# Editing a nanobody against caltractin

The target is caltractin from Chlamydomonadales: MTAKMGERDSREEIIKAFRLFDDDGSGTITLKDLRRVAKELGENLTDEELQEMIDEADRDGDGEINEEEFIRIMKKTSLF

The starting nanobody, numbered sequentially along its chain: QVQLQESGGGVVGPGGSLRLACAFSGRTSSIGITAWFRQTPGEERDFVAAIRRIFGPTSYGDFVEGRFTITRDNAKNTVNLQMNFLKPEDTADYYCAASKSYFHADHWDYWGQGTQVTVSS

The two are predicted to dock like this:
Amino acid sequence: MTAKMGERDSREEIIKAFRLFDDDGSGTITLKDLRRVAKELGENLTDEELQEMIDEADRDGDGEINEEEFIRIMKKTSLF
Amino acid sequence: QVQLQESGGGVVGPGGSLRLACAFSGRTSSIGITAWFRQTPGEERDFVAAIRRIFGPTSYGDFVEGRFTITRDNAKNTVNLQMNFLKPEDTADYYCAASKSYFHADHWDYWGQGTQVTVSS
């Protein structure tokens, strides 16, 4: 068995996490949102590292993470 | 480089509890996800739990059934697995693993050497 990540009841928690990042209700997570949350968590992340996070989830290349993209990347291997 | 060291394994009776720790050393700022896996002889590694550095939800394997809790202690640079209500079926080598990915990992960049958990009747 490969190292597949799985959750019992994660959709509601994933949506809650999205809402914490999208403080303004804009519908997307931006670099500014990530910078704010990282500061609140006490993480010393560079803008380059924060951009890497966006790039990992943003397959369409629009520079932001919408709710659908966030849910998809959090459950990426659910089809197996 | 990142090195992972597990601790906290041992022998416990059914219904008992153990707390595993995964200590990180080296360039830990590159880690986005930390996870625990387990393996019994002759079996493939099973996913136990994962915790993300930034993004909220923790993940658990189906067999955990609410009995285990993964937590992160940034001050001590550890990730811990609290295991409660242990069953003989939980007997295995437990490994911590880390990935540079932030949201989801199919591949794990770093592995520890493992710690044995034995639940005997």
């Amino acid at each position: 068995m490969t190292a597949k990540m799985g959750e019992r009841d994660s959709r509601e928690e994933i949506i809650k996490a999205f809402r914490l990042f999208d403080d303004d209700g804009s519908g997307t997570i931006t670099l500014k949102d990530l910078r704010r949350v990282a500061k609140e968590l006490g993480e010393n992340l560079t803008d380059e590292e924060l951009q890497e996070m966006i790039d990992e989830a943003d397959r369409d290349g629009d520079g932001e993470i919408n709710e659908e993209e966030f849910i998809r990347i959090m459950k990426k291997t659910s089809l197996f | 480089q990142v090195q992972l060291q597990e601790s906290g394994g041992g022998v416990v009776g059914p219904g008992g509890s153990l707390r595993l720790a995964c200590a990180f050393s080296g360039r830990t700022s590159s880690i986005g996800i930390t996870a625990w896996f387990r393996q019994t002889p002759g079996e493939e590694r099973d996913f136990v739990a994962a915790i993300r550095r930034i993004f909220g939800p923790t993940s658990y394997g189906d067999f955990v059934e609410g009995r285990f809790t993964i937590t992160r202690d940034n001050a001590k640079n550890t990730v811990n697995l609290q295991m409660n209500f242990l069953k003989p079926e939980d007997t295995a080598d437990y490994y911590c693993a880390a990935s540079k990915s932030y949201f989801h990992a199919d591949h794990w960049d770093y592995w520890g050497q493992g710690t044995q958990v034995t639940v005997s009747s």

All structures and outcomes here are computer predictions, untested by experiment.

## Design 1: Pro57→His/Ser101→Arg

Q: If the binder carried Pro57→His/Ser101→Arg, would it lose grip on the target?

A: Yes, its predicted grip loosens, and the starting design remains the current lead. Binder Pro57 nestles against target Glu13, Ile14 and Met74, while binder Ser101 only grazes target Glu56. The variant has no reliable placement. Histidine may suit that partly greasy patch poorly, but either edit could be responsible.

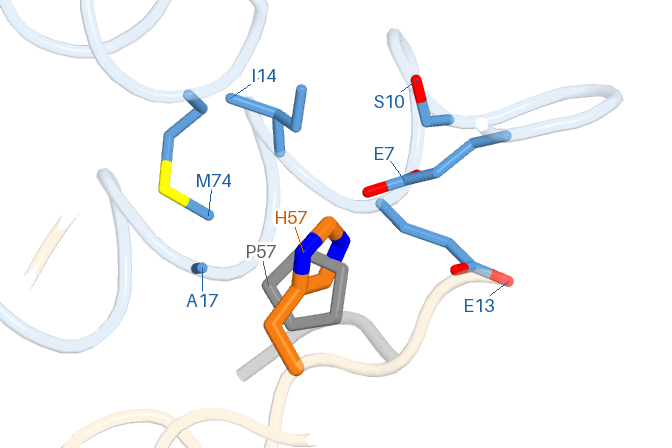
Pro57→His is overlaid on the earlier pose near target Glu13, Ile14 and Met74, with the old side chain gray, the new one orange and target residues blue. Throughout, dashed lines are the polar contacts of just the one model drawn; a bond that most other predictions lack is treated as absent in the text.

## Design 2: His104→Pro/Asp106→Tyr

Q: Say we engineer His104→Pro/Asp106→Tyr into the binder. Gain, loss or no real change?

A: A predicted loss, so neither edit is kept. Binder His104 rests against target Lys76 and Thr77, and binder Asp106 brushes target Ala3. The variant's position is uncertain. Proline could distort the CDR3 loop, or tyrosine could crowd it.

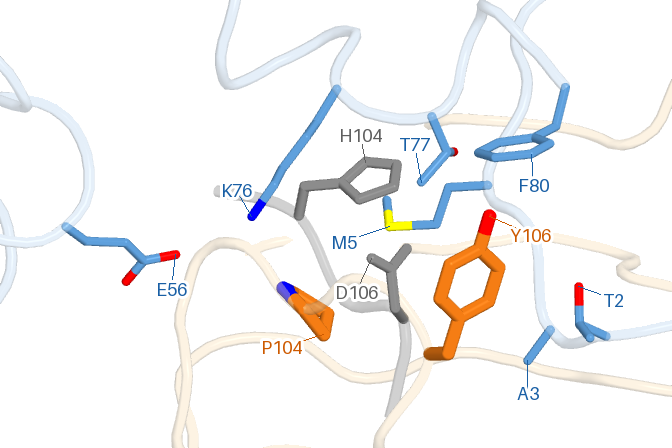
His104→Pro/Asp106→Tyr is overlaid on the earlier pose near target Ala3, Lys76 and Thr77.

## Design 3: Arg52→Asp

Q: Is Arg52→Asp a gain, a loss or neutral for binding?

A: A predicted gain, and it becomes the current lead. In CDR2, arginine forms a salt bridge with target Glu7 and touches Met74. Aspartate gives up the bridge, keeps Met74 and adds target Phe80.

The pose shifts too. Binder Ile33 and Phe47 leave target Met5 for Phe80 and Leu79, respectively. Binder Phe37 lets go of target Ala3, and binder Ser29 gains a hydrogen bond to target Glu49. The shorter side chain plausibly makes room for the target's hydrophobic C-terminal tail.

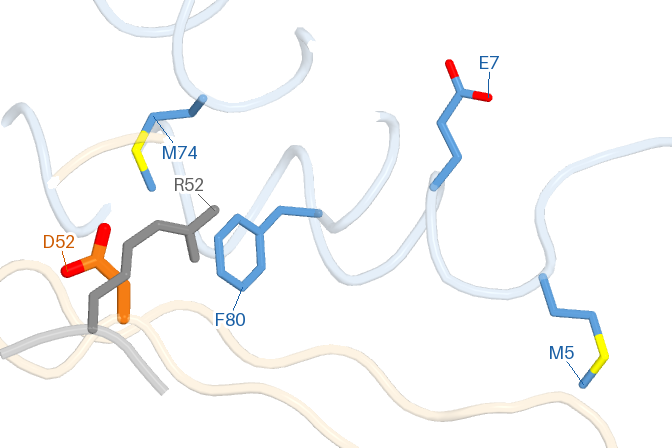
Arg52→Asp is shown with target Met5, Glu7, Met74 and Phe80.

## Design 4: Asp52→Ser/Phe103→Tyr/His104→Tyr

Q: Would Asp52→Ser/Phe103→Tyr/His104→Tyr weaken the binder's hold?

A: No, its predicted hold tightens, and all three edits enter the current lead. Binder Ser52 keeps target Phe80 but drops Met74. Binder Tyr103, like phenylalanine, sits among target Met53, Glu56, Ala57, Phe70, Ile73 and Met74, losing Ile65 but adding a hydrogen bond to Met53's backbone.

Binder Tyr104 still lies against target Ile73, Lys76 and Thr77, without histidine's hydrogen bond to Glu56. Binder Ala105 gains a backbone hydrogen bond to target Thr77. Less charge beside the tail and the new bonds may all help, but no edit can take sole credit.

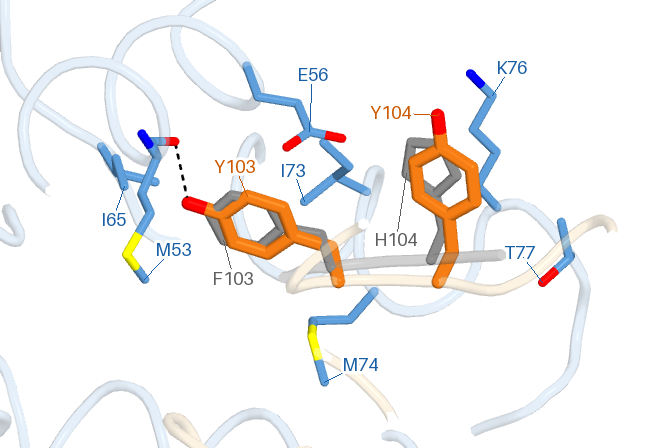
Phe103→Tyr/His104→Tyr is shown with target Met53, Glu56, Ile73, Lys76 and Thr77.

## Design 5: Ile54→Leu

Q: Suppose we introduce Ile54→Leu. Gain, loss or no real change?

A: A computed gain, and this is now the current lead. Isoleucine touches target Phe21, Leu41 and Glu43, whereas leucine touches Phe21, Ala38 and Met53. Branching farther from the backbone seems to fit this hydrophobic pocket better.

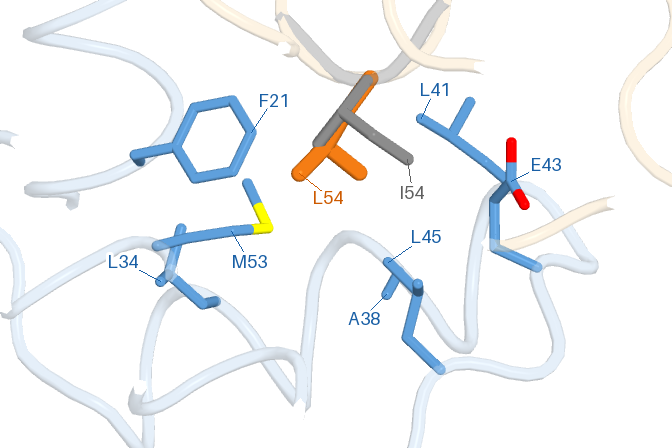
Ile54→Leu is shown with target Phe21, Ala38, Leu41, Glu43 and Met53.

## Design 6: Thr58→Trp

Q: How should we label Thr58→Trp: gain, loss or neutral?

A: A large predicted loss, so threonine stays. Binder Thr58 hydrogen-bonds to target Glu13 through both backbone and side chain. Tryptophan replaces the hydroxyl with a bulky ring, which may explain why the variant finds no dependable pose.

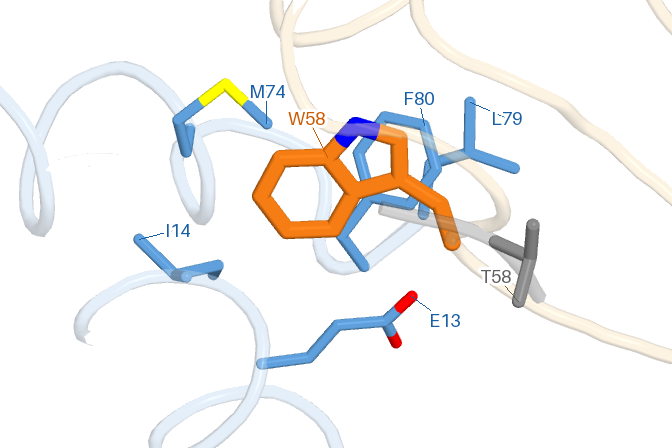
Thr58→Trp is overlaid on the earlier pose near target Glu13 and Ile14.

## Design 7: Ile33→Val/Tyr103→Leu/Ala105→Gly

Q: With Ile33→Val/Tyr103→Leu/Ala105→Gly, would the binder lose grip?

A: Yes, its predicted grip loosens sharply, and the edits are dropped. In the current lead, Ile33 meets target Leu79 and Phe80, Tyr103 fills the pocket around target Met53, and Ala105's backbone bonds to target Thr77. The variant cannot be placed with confidence. Each edit shrinks a side chain, possibly leaving gaps, and glycine may also slacken the loop.

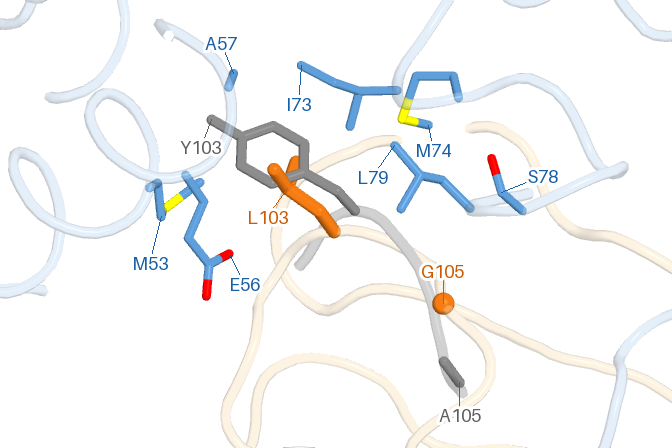
Tyr103→Leu/Ala105→Gly is shown with target Met53, Ile73, Met74 and Leu79.

## Design 8: Pro57→Val/Ser59→Ala

Q: Say we build in Pro57→Val/Ser59→Ala. Gain, loss or no real change?

A: No real predicted change, and the current lead stands. Valine keeps proline's contacts with target Glu13, Ile14, Met74 and Phe80, but not Ala17. Alanine still touches target Phe80 but lacks serine's hydrogen bond to Leu79's backbone.

Elsewhere, binder Arg53 and Phe55 pick up target Glu43 and Met74, respectively, while binder Ser29 loses its bond to target Glu49. These trades may cancel out.

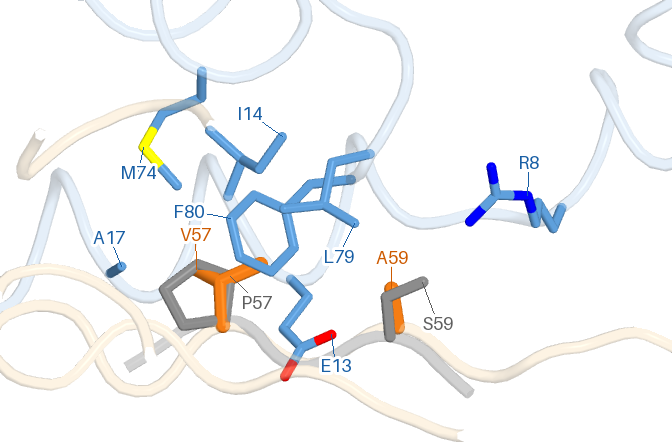
Pro57→Val/Ser59→Ala is shown with target Glu13, Ile14, Ala17, Leu79 and Phe80.

## Design 9: Tyr102→Arg/Ala105→Arg

Q: Does Tyr102→Arg/Ala105→Arg count as gain, loss or neutral?

A: A large computed loss, so both edits are discarded. Binder Tyr102 leans on target Leu45 and Met53, and binder Ala105 sits at target Thr77. No convincing pose emerges for the variant. Long, charged arginines may fit these spots badly, despite the acidic target residues nearby.

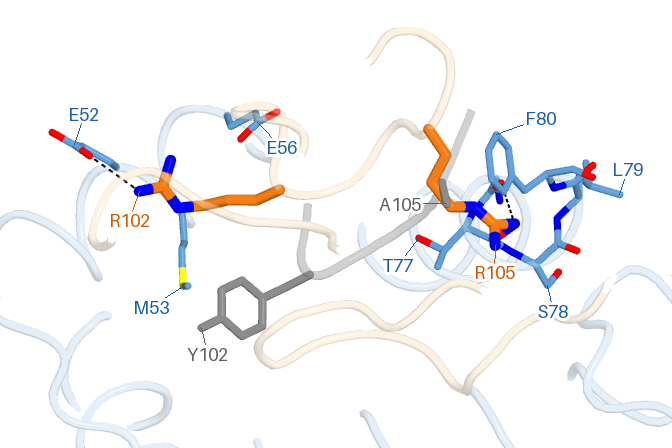
Tyr102→Arg/Ala105→Arg is shown with target Glu52, Met53, Glu56 and Thr77.

## Design 10: Tyr102→Trp

Q: If we made Tyr102→Trp, would the binder's grip slip?

A: Yes, the predicted grip is far weaker, and tyrosine stays. Its contacts with target Leu45 and Met53 give way to an unresolved binding mode. Since tryptophan is also aromatic, the site appears to need something close to tyrosine's size and shape.

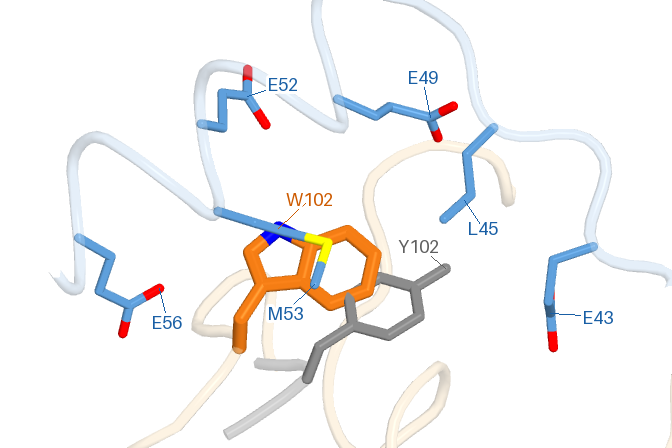
Tyr102→Trp is shown with target Leu45, Glu49 and Met53.

## Design 11: Pro57→Val/Tyr103→Phe/Ala105→Pro

Q: Imagine the binder with Pro57→Val/Tyr103→Phe/Ala105→Pro. Gain, loss or no real change?

A: A large predicted loss, leaving the current lead in place. The variant has no trustworthy pose. Phenylalanine lacks the hydroxyl that bonds to target Met53, and proline lacks a backbone NH, which could disrupt the bond to target Thr77. Binder Val57 and Phe103 each appear in earlier well-placed designs, so Pro105 is a suspect, though it is not tested alone.

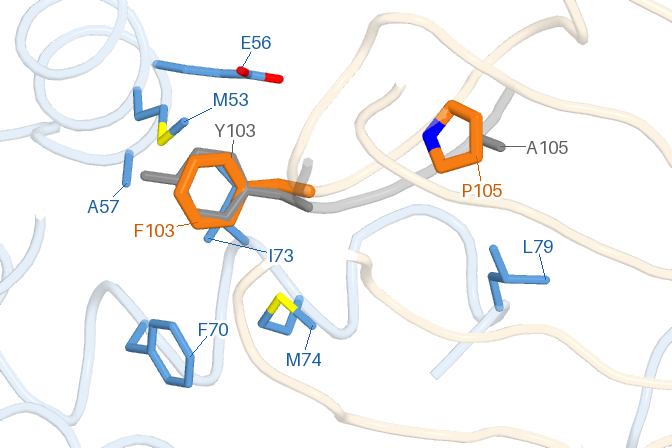
Tyr103→Phe/Ala105→Pro is shown with target Met53, Phe70, Ile73 and Leu79.

## Design 12: Ser59→Ala

Q: Label Ser59→Ala alone: gain, loss or neutral?

A: Neutral in the prediction, and the current lead keeps serine. Alanine preserves the contact with target Phe80 while losing the hydrogen bond to Leu79's backbone, so that bond seems dispensable.

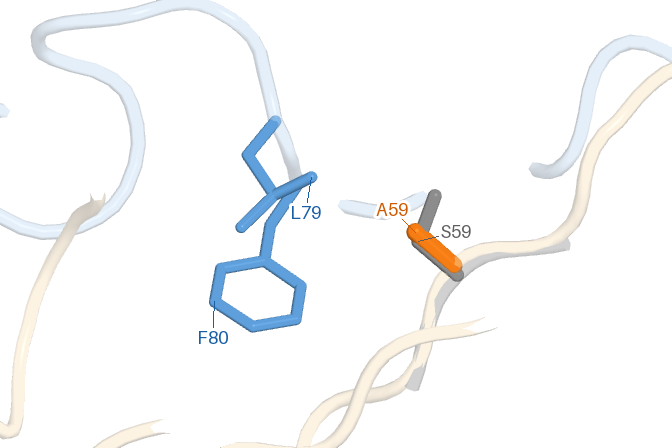
Ser59→Ala is shown with target Leu79 and Phe80.

## Design 13: Asp106→Asn

Q: Would Asp106→Asn cost the binder its grip?

A: Yes, its predicted grip loosens greatly, and aspartate stays. Binder Asp106 only skims target Thr77, yet the variant has no assured placement. The contacts do not explain this, although the charge might help shape CDR3.

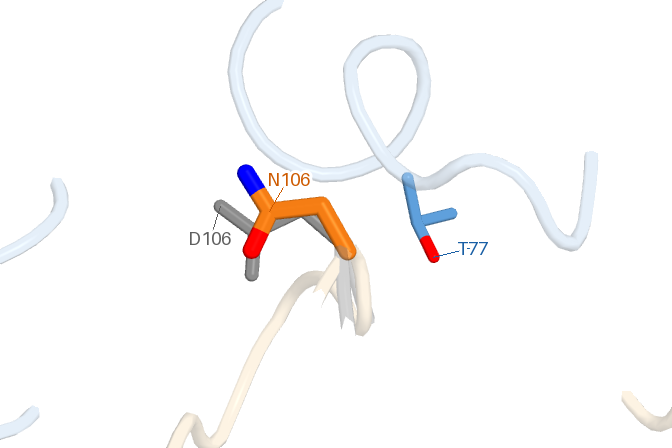
Asp106→Asn is shown with target Thr77.

## Design 14: Tyr103→Val/Tyr104→Arg

Q: Say we try Tyr103→Val/Tyr104→Arg. Gain, loss or no real change?

A: A large modelled loss, so neither edit carries forward. Binder Tyr103 occupies the pocket around target Met53, and binder Tyr104 covers target Ile73, Lys76 and Thr77. Where the variant sits is unclear. Valine may underfill the pocket, and arginine may be repelled by the target's Lys76.

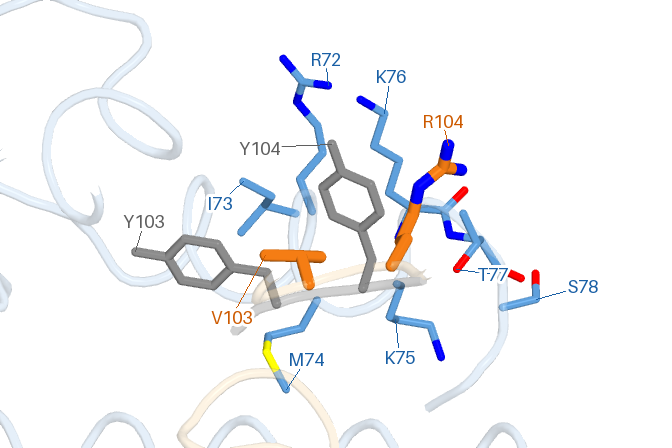
Tyr103→Val/Tyr104→Arg is overlaid on the earlier pose near target Ile73, Met74, Lys76 and Thr77.

## Design 15: Ile33→Trp

Q: Is Ile33→Trp best called a gain, a loss or neutral?

A: A large predicted loss, and the current lead is unchanged. In CDR1, isoleucine supports target Leu79 and Phe80. Tryptophan yields no settled pose, perhaps because it takes up space the tail needs.

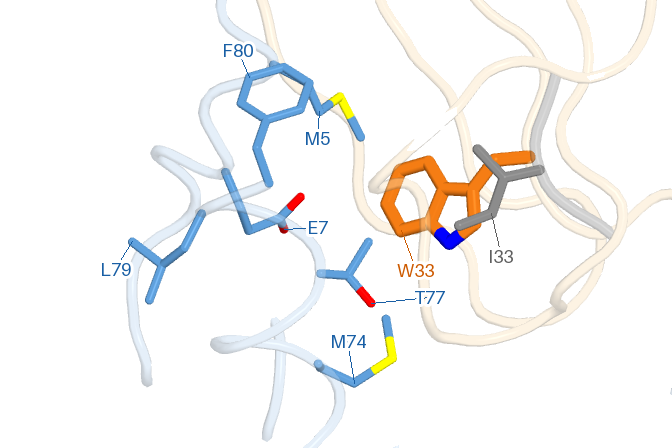
Ile33→Trp is shown with target Met74, Leu79 and Phe80.

## Design 16: Thr34→Val/Pro57→Val

Q: If the binder carried Thr34→Val/Pro57→Val, would it lose grip?

A: No, its predicted grip tightens, and both edits are kept. Binder position 34 makes no lasting target contact before or after. Binder Val57 retains target Glu13, Ile14, Met74 and Phe80 and drops Ala17. These contacts do not account for the gain. Val34 might steady the nanobody itself, but neither edit is tested alone.

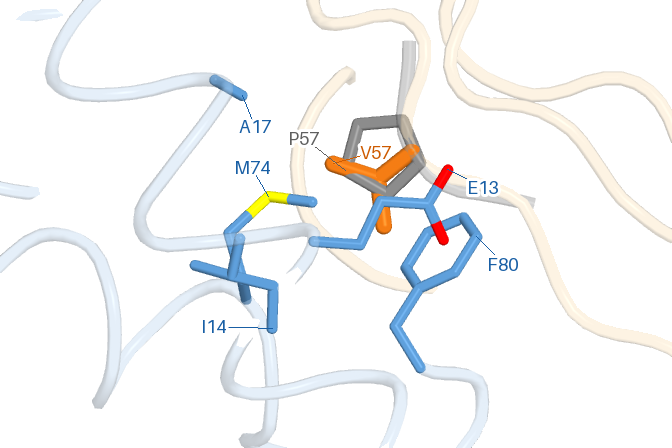
Pro57→Val is shown with target Glu13, Ile14, Ala17, Met74 and Phe80.

## The best design

Design 16 is the best overall, with a confidently modelled interface and far better predicted binding than the start. It carries Thr34→Val/Arg52→Ser/Ile54→Leu/Pro57→Val/Phe103→Tyr/His104→Tyr.

Its sequence is: QVQLQESGGGVVGPGGSLRLACAFSGRTSSIGIVAWFRQTPGEERDFVAAISRLFGVTSYGDFVEGRFTITRDNAKNTVNLQMNFLKPEDTADYYCAASKSYYYADHWDYWGQGTQVTVSS

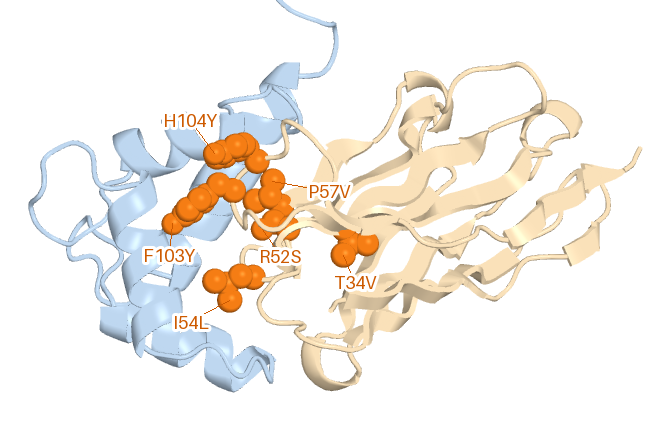
The final complex shows the target in pale blue and the binder in pale orange, with side chains that differ from the start as orange spheres.

## What this target wants

The predictions favor hydrophobic and aromatic side chains against the target's helices. Binder Leu54 and Phe55 meet target Phe21 and Met53, while valine or proline at binder position 57 covers target Ile14 and Met74. In CDR3, tyrosines at 102, 103 and 104 span target Leu45, Met53, Phe70 and Ile73.

They also favor room for the target's Leu79 and Phe80, cradled by binder Ile33, Phe47 and Trp108, with small residues at binder positions 52 and 59. Around the rim, binder Thr58 hydrogen-bonds to target Glu13, binder Ala105's backbone bonds to target Thr77, and binder Arg27 and Arg53 pair with target Glu49 and Glu43, respectively.

On the binder, the predictions argue against arginine at 52, tryptophan at 33, 58 or 102, and asparagine in place of Asp106. Small aliphatic residues at 103, and arginine or proline in CDR3, also accompany predicted losses, though only alongside other edits.